# A helical minibinder against a Streptomyces RICIN domain

The target was a RICIN domain-containing protein from Streptomyces, possibly a single domain of it. The site comprised strand residues, including Phe105, Trp106, Arg116 and Phe123, and adjoining loops bearing Asp108 and Ala141. All structures and outcomes were computed, and none was tested experimentally.

Target sequence: MSGFELPKPGKFYEISSKGDPNLVLDVREASQDDGAQAILWGRKFTFNQQWSFEELDGGGAIPRYRIVARHSGKCLDVFEAKEDNETPVIQFGFHGGANQMWDLFWDDVGTHFSLRAVHSGKFLDAFEGATLGTRLIQFQANGQPNQFWGFSPVD

Starting binder, 66 residues: MRPGMTAAERRALYEDVARQQIEALREQRAKGASDEAIEELTERKRRFIARNFGEEYAREFLRLAQ

Computed backbone of the complex, before any changes:
Amino acid sequence: MSGFELPKPGKFYEISSKGDPNLVLDVREASQDDGAQAILWGRKFTFNQQWSFEELDGGGAIPRYRIVARHSGKCLDVFEAKEDNETPVIQFGFHGGANQMWDLFWDDVGTHFSLRAVHSGKFLDAFEGATLGTRLIQFQANGQPNQFWGFSPVD
Amino acid sequence: MRPGMTAAERRALYEDVARQQIEALREQRAKGASDEAIEELTERKRRFIARNFGEEYAREFLRLAQ
Repeated sequence: MSGFELPKPGKFYEISSKGDPNLVLDVREASQDDGAQAILWGRKFTFNQQWSFEELDGGGAIPRYRIVARHSGKCLDVFEAKEDNETPVIQFGFHGGANQMWDLFWDDVGTHFSLRAVHSGKFLDAFEGATLGTRLIQFQANGQPNQFWGFSPVD
Repeated sequence: MRPGMTAAERRALYEDVARQQIEALREQRAKGASDEAIEELTERKRRFIARNFGEEYAREFLRLAQ
């Protein structure tokens, strides 16, 4: 079974929304702080829109990652490890919790992927659709484009 | 060398993911989606399961979805 190439160690990527591929995952205002909100924003080619995928132990065909913002070195994190729909997704210093671990699933045709937060089983989601400035949350699977992502290497 | 996911862990992951896919289908049906729309969505979700977990789990997903 073939699919798209997984992110490589030591490389940085833009993460674009399937709902609007001109919008990318962004740490709001390039904040250095724990708790800063992840959002969708137009490309600025700045380090707060670039992410590394650090592979974690995981079996089989389901890759598991820590996802790290280039500008701050902080992890994509579900706020306080809460399990509710709409819990904010933020950056936060590494602590090894399952709310900083993400399983990567390819979509049905292998062109995009979804990211499942390990602690809750919920998926990275652009709140109410892929719009400029919308915040990232976790949400139960719904199959909509705002839960699917593409990545492009930065060079 | 990294340890792999056990068969039990992989099974548990499949069950959680499949449950969410079935719940999404139920929500679309409750919102008035036609039988044809549900059939199309079910097939897309089956392919999603097949790509990530393999064809045996995809066949099981179909049985659980209806």

Each mutant was made from, and compared with, the best design so far, called the parent sequence. All swaps were in the binder.

## The strand face around Arg116 and Phe105

In D16F+A50L, helix 1 gave up Asp16, which formed a salt bridge with target Arg116, and helix 2 gave up Ala50, which had no steady contact. The predicted interaction lost much of its strength. No reliable complex emerged, plausibly because phenylalanine cannot pair with a charge, although Leu50 may have contributed.

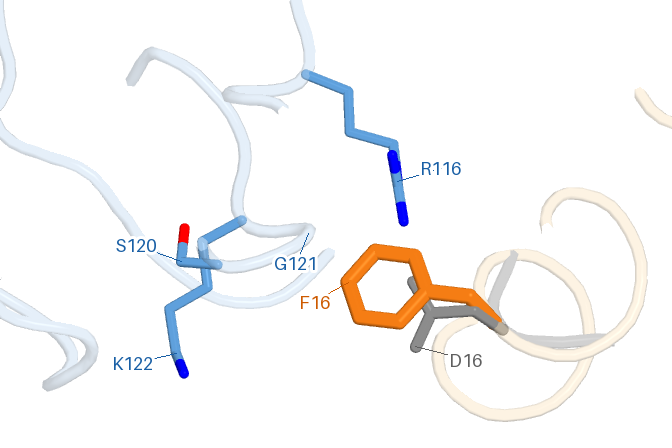
D16F overlaid on the parent pose near target Arg116 and Gly121, with the old side chain gray, the new one orange and target residues blue. In every panel, a dashed line is a polar contact in that particular model; a bond that most other predictions lack is treated as absent in the text.

V17F enlarged a helix 1 valine that rested on target Phe105. As a result, much predicted affinity was lost. The binder could not be placed with confidence, suggesting that this sequence accommodated the ring poorly.

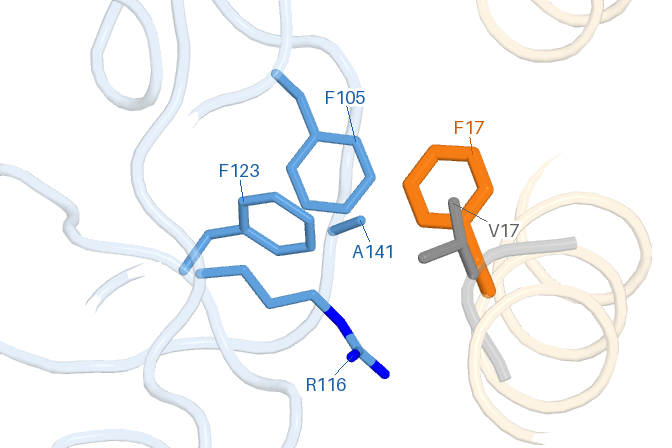
V17F beside target Phe105 and Phe123.

R2E+N52K changed binder Arg2, a loop residue grazing target Leu56 to Gly58, and Asn52, which lay against target Phe105 and hydrogen-bonded to the Trp106 backbone. The computed outcome was a steep decline in binding. The pose became uncertain; lysine may have been too long to reproduce the backbone bond, but neither swap was isolated.

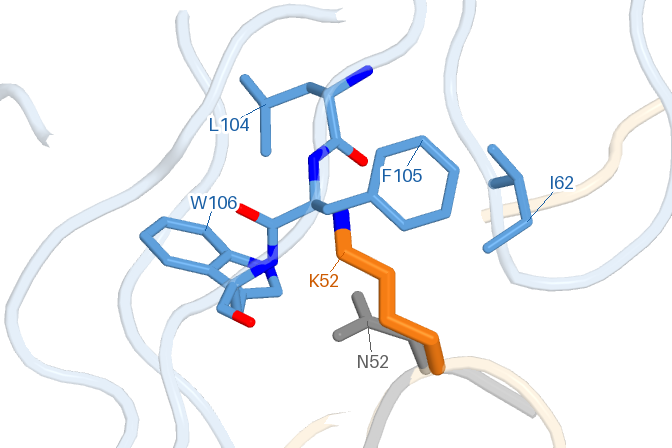
N52K overlaid on the parent pose near target Phe105 and Trp106.

## The loops at Asp108 and Ala141

F48R replaced a helix 2 ring that lay along target Phe105 to Asp108. Predicted binding held roughly steady. Arg48 hydrogen-bonded to target Ser114 and the Trp106 backbone and packed against Asp107, Asp108 and Phe148. These polar bonds apparently offset the lost aromatic packing, and the parent sequence was retained.

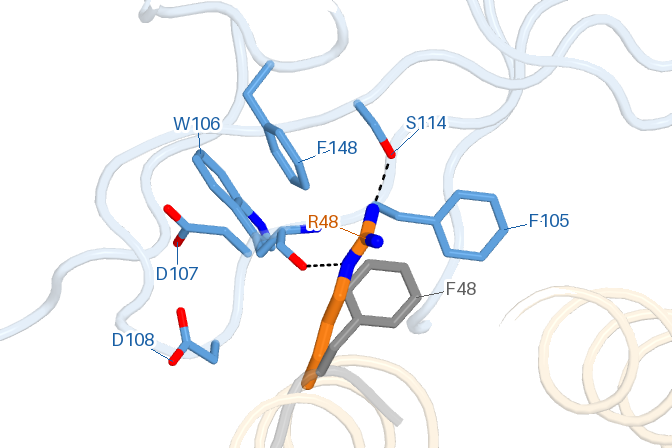
F48R among target Trp106, Asp108, Ser114 and Phe148.

M1R+A24V altered binder Met1, which had no steady contact, and Ala24 in helix 1, which just brushed target Ala141. Upon these swaps, the modelled complex formed far more readily. Val24 packed against target Ala141 and Asn142, while Arg1 found no steady partner. Elsewhere, binder Arg51 reached target Phe4, and binder Glu27 lost its hydrogen bond to target Gln140. A branched side chain filling a gap was the likeliest explanation, though it was not tested alone. This mutant became the parent sequence.

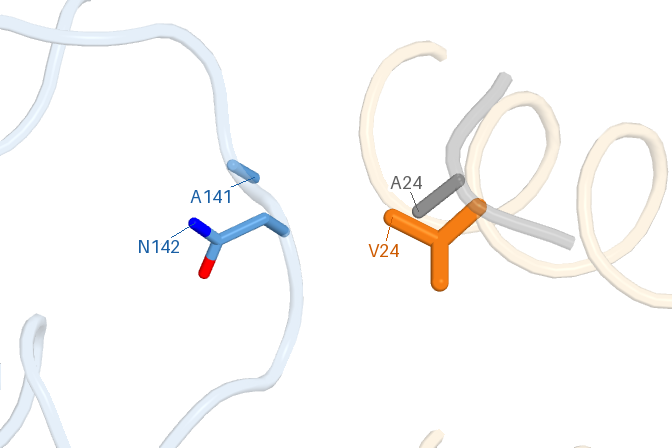
A24V beside target Ala141 and Asn142.

F48Y+R51M added a hydroxyl to binder Phe48 and replaced Arg51, which touched target Phe4, Trp106, Val109 and Gly110 and bonded to the backbone of Asp107 and Asp108. The binder was expected to hold the target less tightly. Tyr48 kept its packing and bonded to target Ser114, but Met51 touched only Trp106, so the shrunken footprint at position 51 may have been responsible.

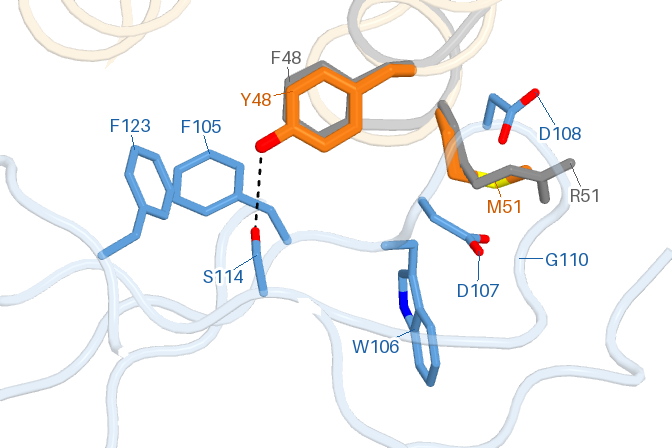
F48Y+R51M near target Trp106, Asp108 and Ser114.

K45S+F48Y paired the same tyrosine with shortening of binder Lys45, which skimmed target Gly143. The computed interaction weakened greatly. Ser45 had no steady contact, Tyr48 packed as phenylalanine had without bonding to Ser114, and binder Arg2 gained a backbone bond to target Gly58. These modest changes did not explain so large a loss.

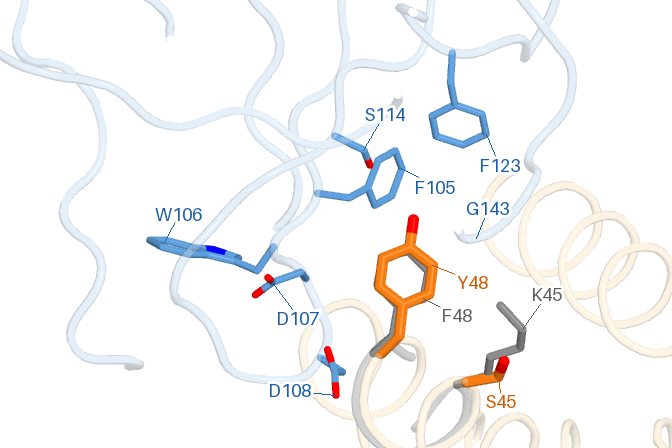
K45S+F48Y near target Phe105, Trp106 and Gly143.

Q20N shortened a helix 1 glutamine that hydrogen-bonded to the backbone of target Gly121 and Ala141 and leaned on Ala141. Predicted affinity consequently fell sharply. No dependable pose remained; asparagine carries the same amide but was probably too short to bridge these residues.

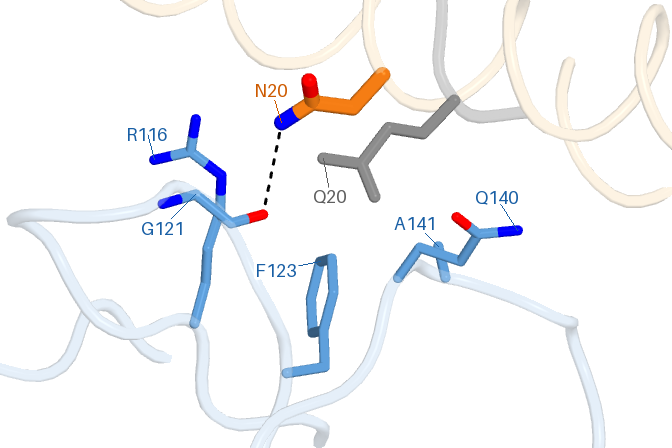
Q20N near target Gly121 and Ala141.

F48R+R51I changed binder Phe48, lying along target Phe105 to Asp108, and Arg51, spanning target Phe4 and Trp106 to Gly110. The modelled outcome was an improvement in binding. Arg48 bonded to Ser114 and the backbone of both Phe105 and Trp106, Ile51 packed against Phe4, Trp106 and Asp108, and binder Asn52 gained packing on Trp106. Since F48R alone had been neutral in an earlier background, the swaps may have cooperated, with arginine supplying hydrogen bonds and isoleucine covering aromatic surface. Both entered the parent sequence.

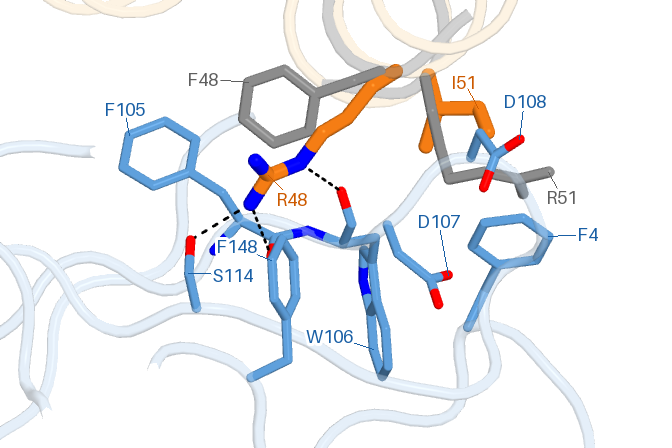
F48R+R51I among target Phe4, Trp106, Asp108 and Ser114.

## The charged contacts and the rim

D16Y+R48W put aromatics in place of binder Asp16, the partner of target Arg116, and Arg48, which bonded to target Ser114 and the strand backbone. Predicted binding deteriorated severely. The complex was no longer well defined, and disruption of either polar contact could have been the cause.

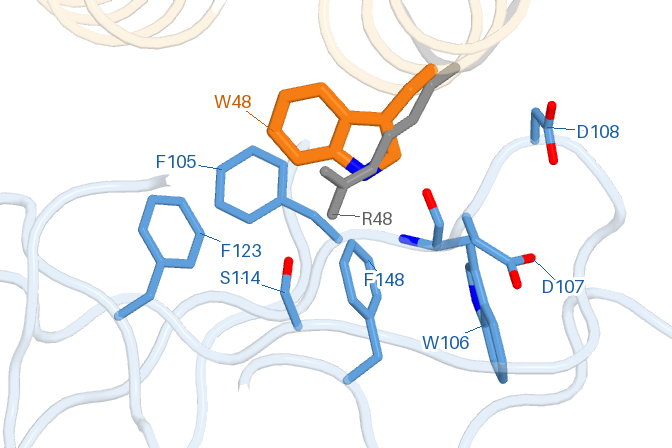
R48W near target Trp106, Ser114 and Phe148.

R47S removed the salt bridge from this helix 2 arginine to target Asp108. With this swap, the computed complex formed far less readily. No convincing arrangement was found, presumably because serine had neither the reach nor the charge to engage Asp108.

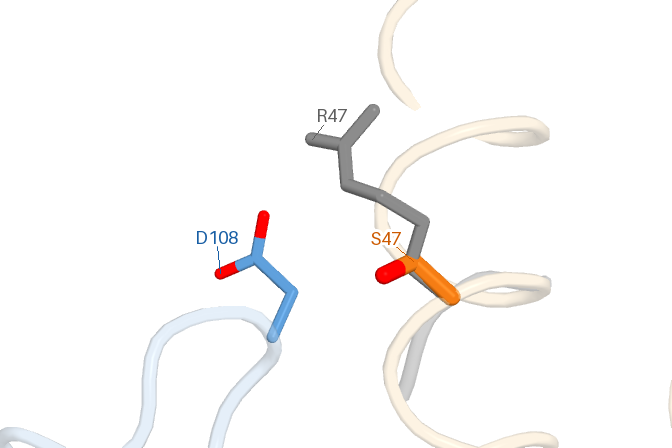
R47S overlaid on the parent pose beside target Asp108.

V24A+R47K trimmed binder Val24, packed against target Ala141 and Asn142, and gave position 47 a different cation facing target Asp108. The binder was expected to hold much less tightly. Its placement was unreliable. Lost valine packing, or lysine's more limited hydrogen bonding, could each have accounted for this.

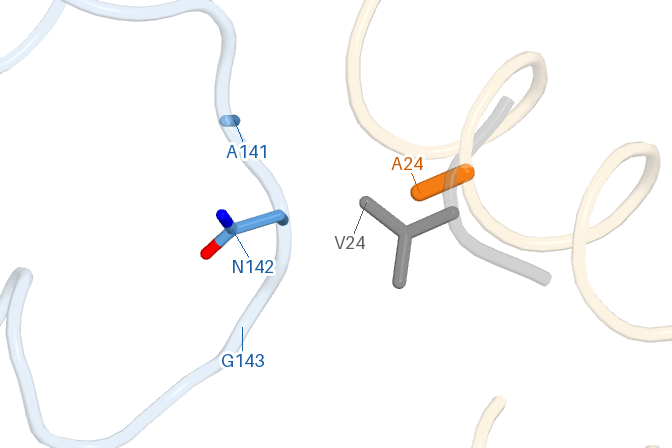
V24A beside target Ala141 and Asn142.

P3Y+L13N replaced binder Pro3, at the fringe of target Asp57 and Gly58, and Leu13 in helix 1, nestled against target Ile62, Phe105 and Arg116. The predicted interaction lost most of its footing, with a large drop in strength. No credible pose resulted. A polar amide probably suited this greasy patch poorly, although Tyr3 could not be excluded.

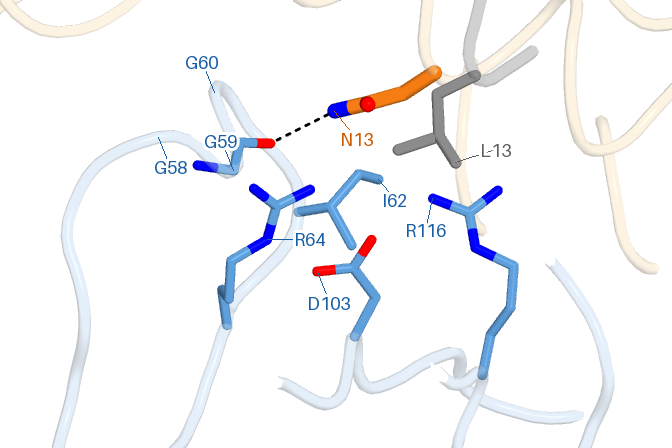
L13N near target Ile62 and Arg116.

R47Q offered target Asp108 a long, neutral side chain in place of its arginine partner. Modelled affinity dropped steeply as a result. The binder again lacked a settled position. Together with the serine and lysine mutants, this suggested a preference for the charged guanidinium group.

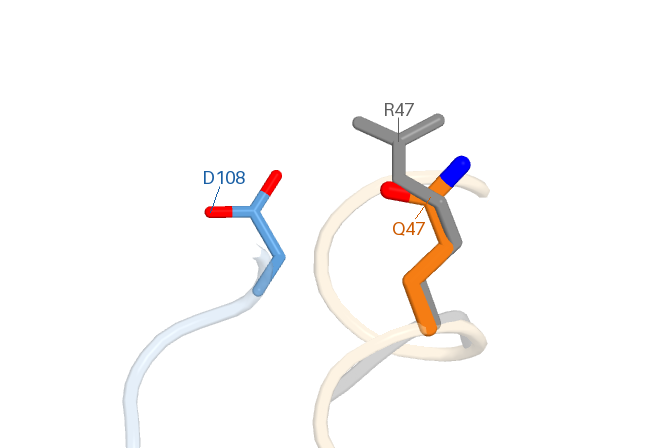
R47Q overlaid on the parent pose beside target Asp108.

R48I exchanged the binder arginine bonded to target Phe105, Trp106 and Ser114 for a short hydrophobic residue. The computed outcome was a decline in binding. Ile48 touched only target Asp107 and Asp108, apparently offering neither the hydrogen bonds of arginine nor the broad packing of phenylalanine.

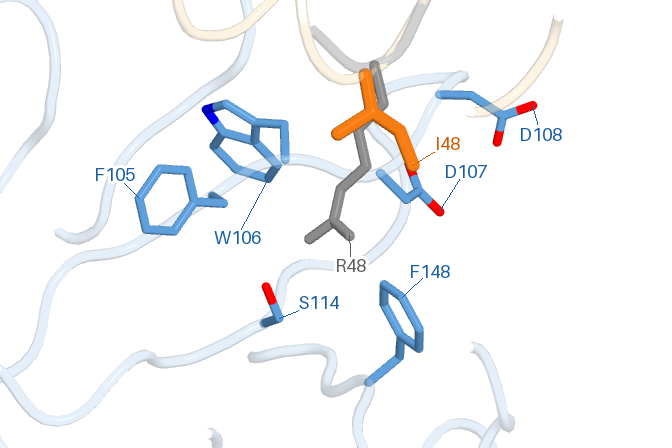
R48I near target Asp107, Asp108 and Ser114.

R2Q+V24K changed binder Arg2, in glancing contact with target Asp57, and Val24, seated on target Ala141 and Asn142. Predicted binding deteriorated markedly. No trustworthy complex was obtained. A flexible, charged lysine may have fitted poorly where valine had sat, but the swaps were not separated.

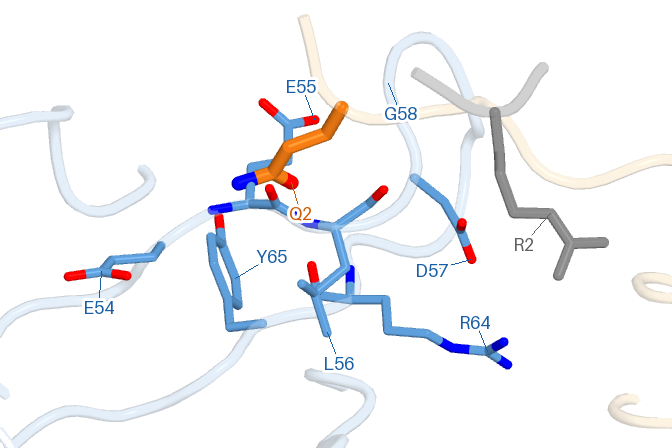
R2Q overlaid on the parent pose near target Asp57 and Arg64.

## The aromatic patch at Phe105

V17F again enlarged the binder valine on target Phe105, now in a parent sequence carrying M1R+A24V+F48R+R51I. Upon this swap, the modelled complex formed more readily. Phe17 kept the Phe105 contact and extended to target Phe123, forming an aromatic cluster. Because the same swap had been strongly unfavorable in the starting binder, the intervening changes may have steadied a pose able to accept the ring. It was carried forward.

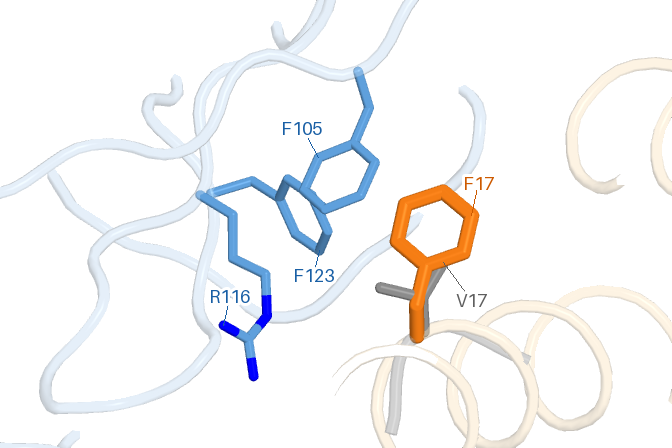
V17F between target Phe105 and Phe123.

N52W introduced a bulky indole at the helix 2 asparagine that packed against target Phe105 and Trp106 and bonded to the Trp106 backbone. The binder was expected to attach far less tightly. No confident placement survived, and, as with lysine, excess size and loss of the backbone bond were plausible causes.

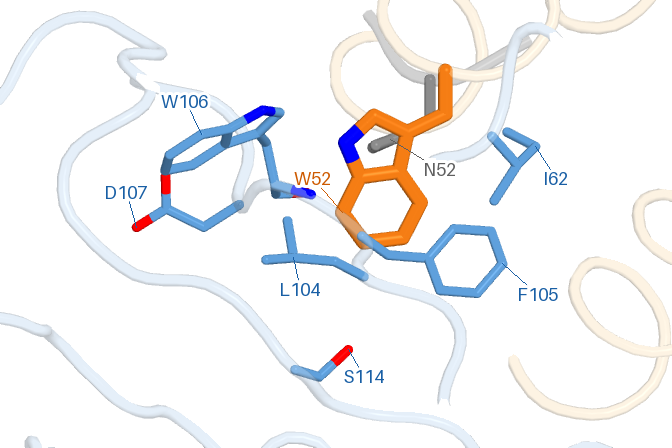
N52W overlaid on the parent pose near target Phe105 and Trp106.

## The complete interface

The best design carried M1R+V17F+A24V+F48R+R51I and was predicted to bind far better than the starting binder, with a confidently modelled interface. In it, binder Arg44 formed the salt bridge with target Asp108, while Arg47 bonded to that residue's backbone. Binder Arg2 lay near the like charge of target Arg64.

Final sequence: RRPGMTAAERRALYEDFARQQIEVLREQRAKGASDEAIEELTERKRRRIAINFGEEYAREFLRLAQ

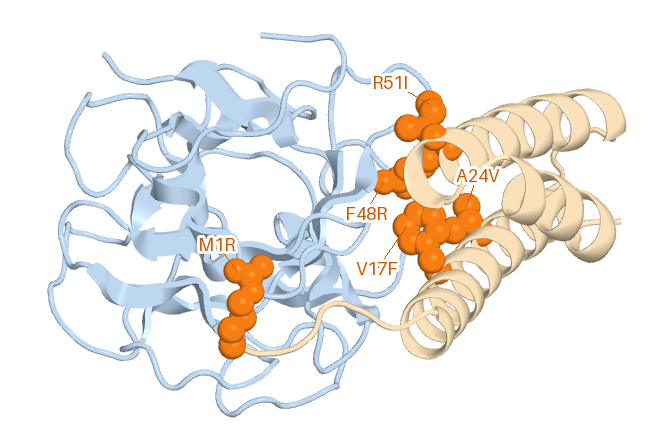
The final complex, with the target pale blue, the binder pale orange and side chains differing from the start as orange spheres.

The predictions favored a hydrophobic core of binder Leu13, Phe17 and Phe53 over target Ile62, Phe105 and Phe123, with Phe17 helpful only after other swaps were in place. At the edges, they favored compact, branched side chains: Val24 on target Ala141 and Asn142, and Ile51, alongside Arg48, on target Phe4 and Trp106.

The preferred polar groups had specific reach. Binder Gln20 and Asn52 bonded to the target backbone, Arg48 engaged both the backbone and Ser114, Arg47 met Asp108, and Asp16 paired with Arg116.

The predictions argued against shortening Gln20, neutralizing Arg47, placing isoleucine at 48 or enlarging Asn52. On the weaker evidence of paired swaps, they also disfavored aromatics at 16, a polar residue at 13, tyrosine or tryptophan at 48, and alanine or lysine at 24.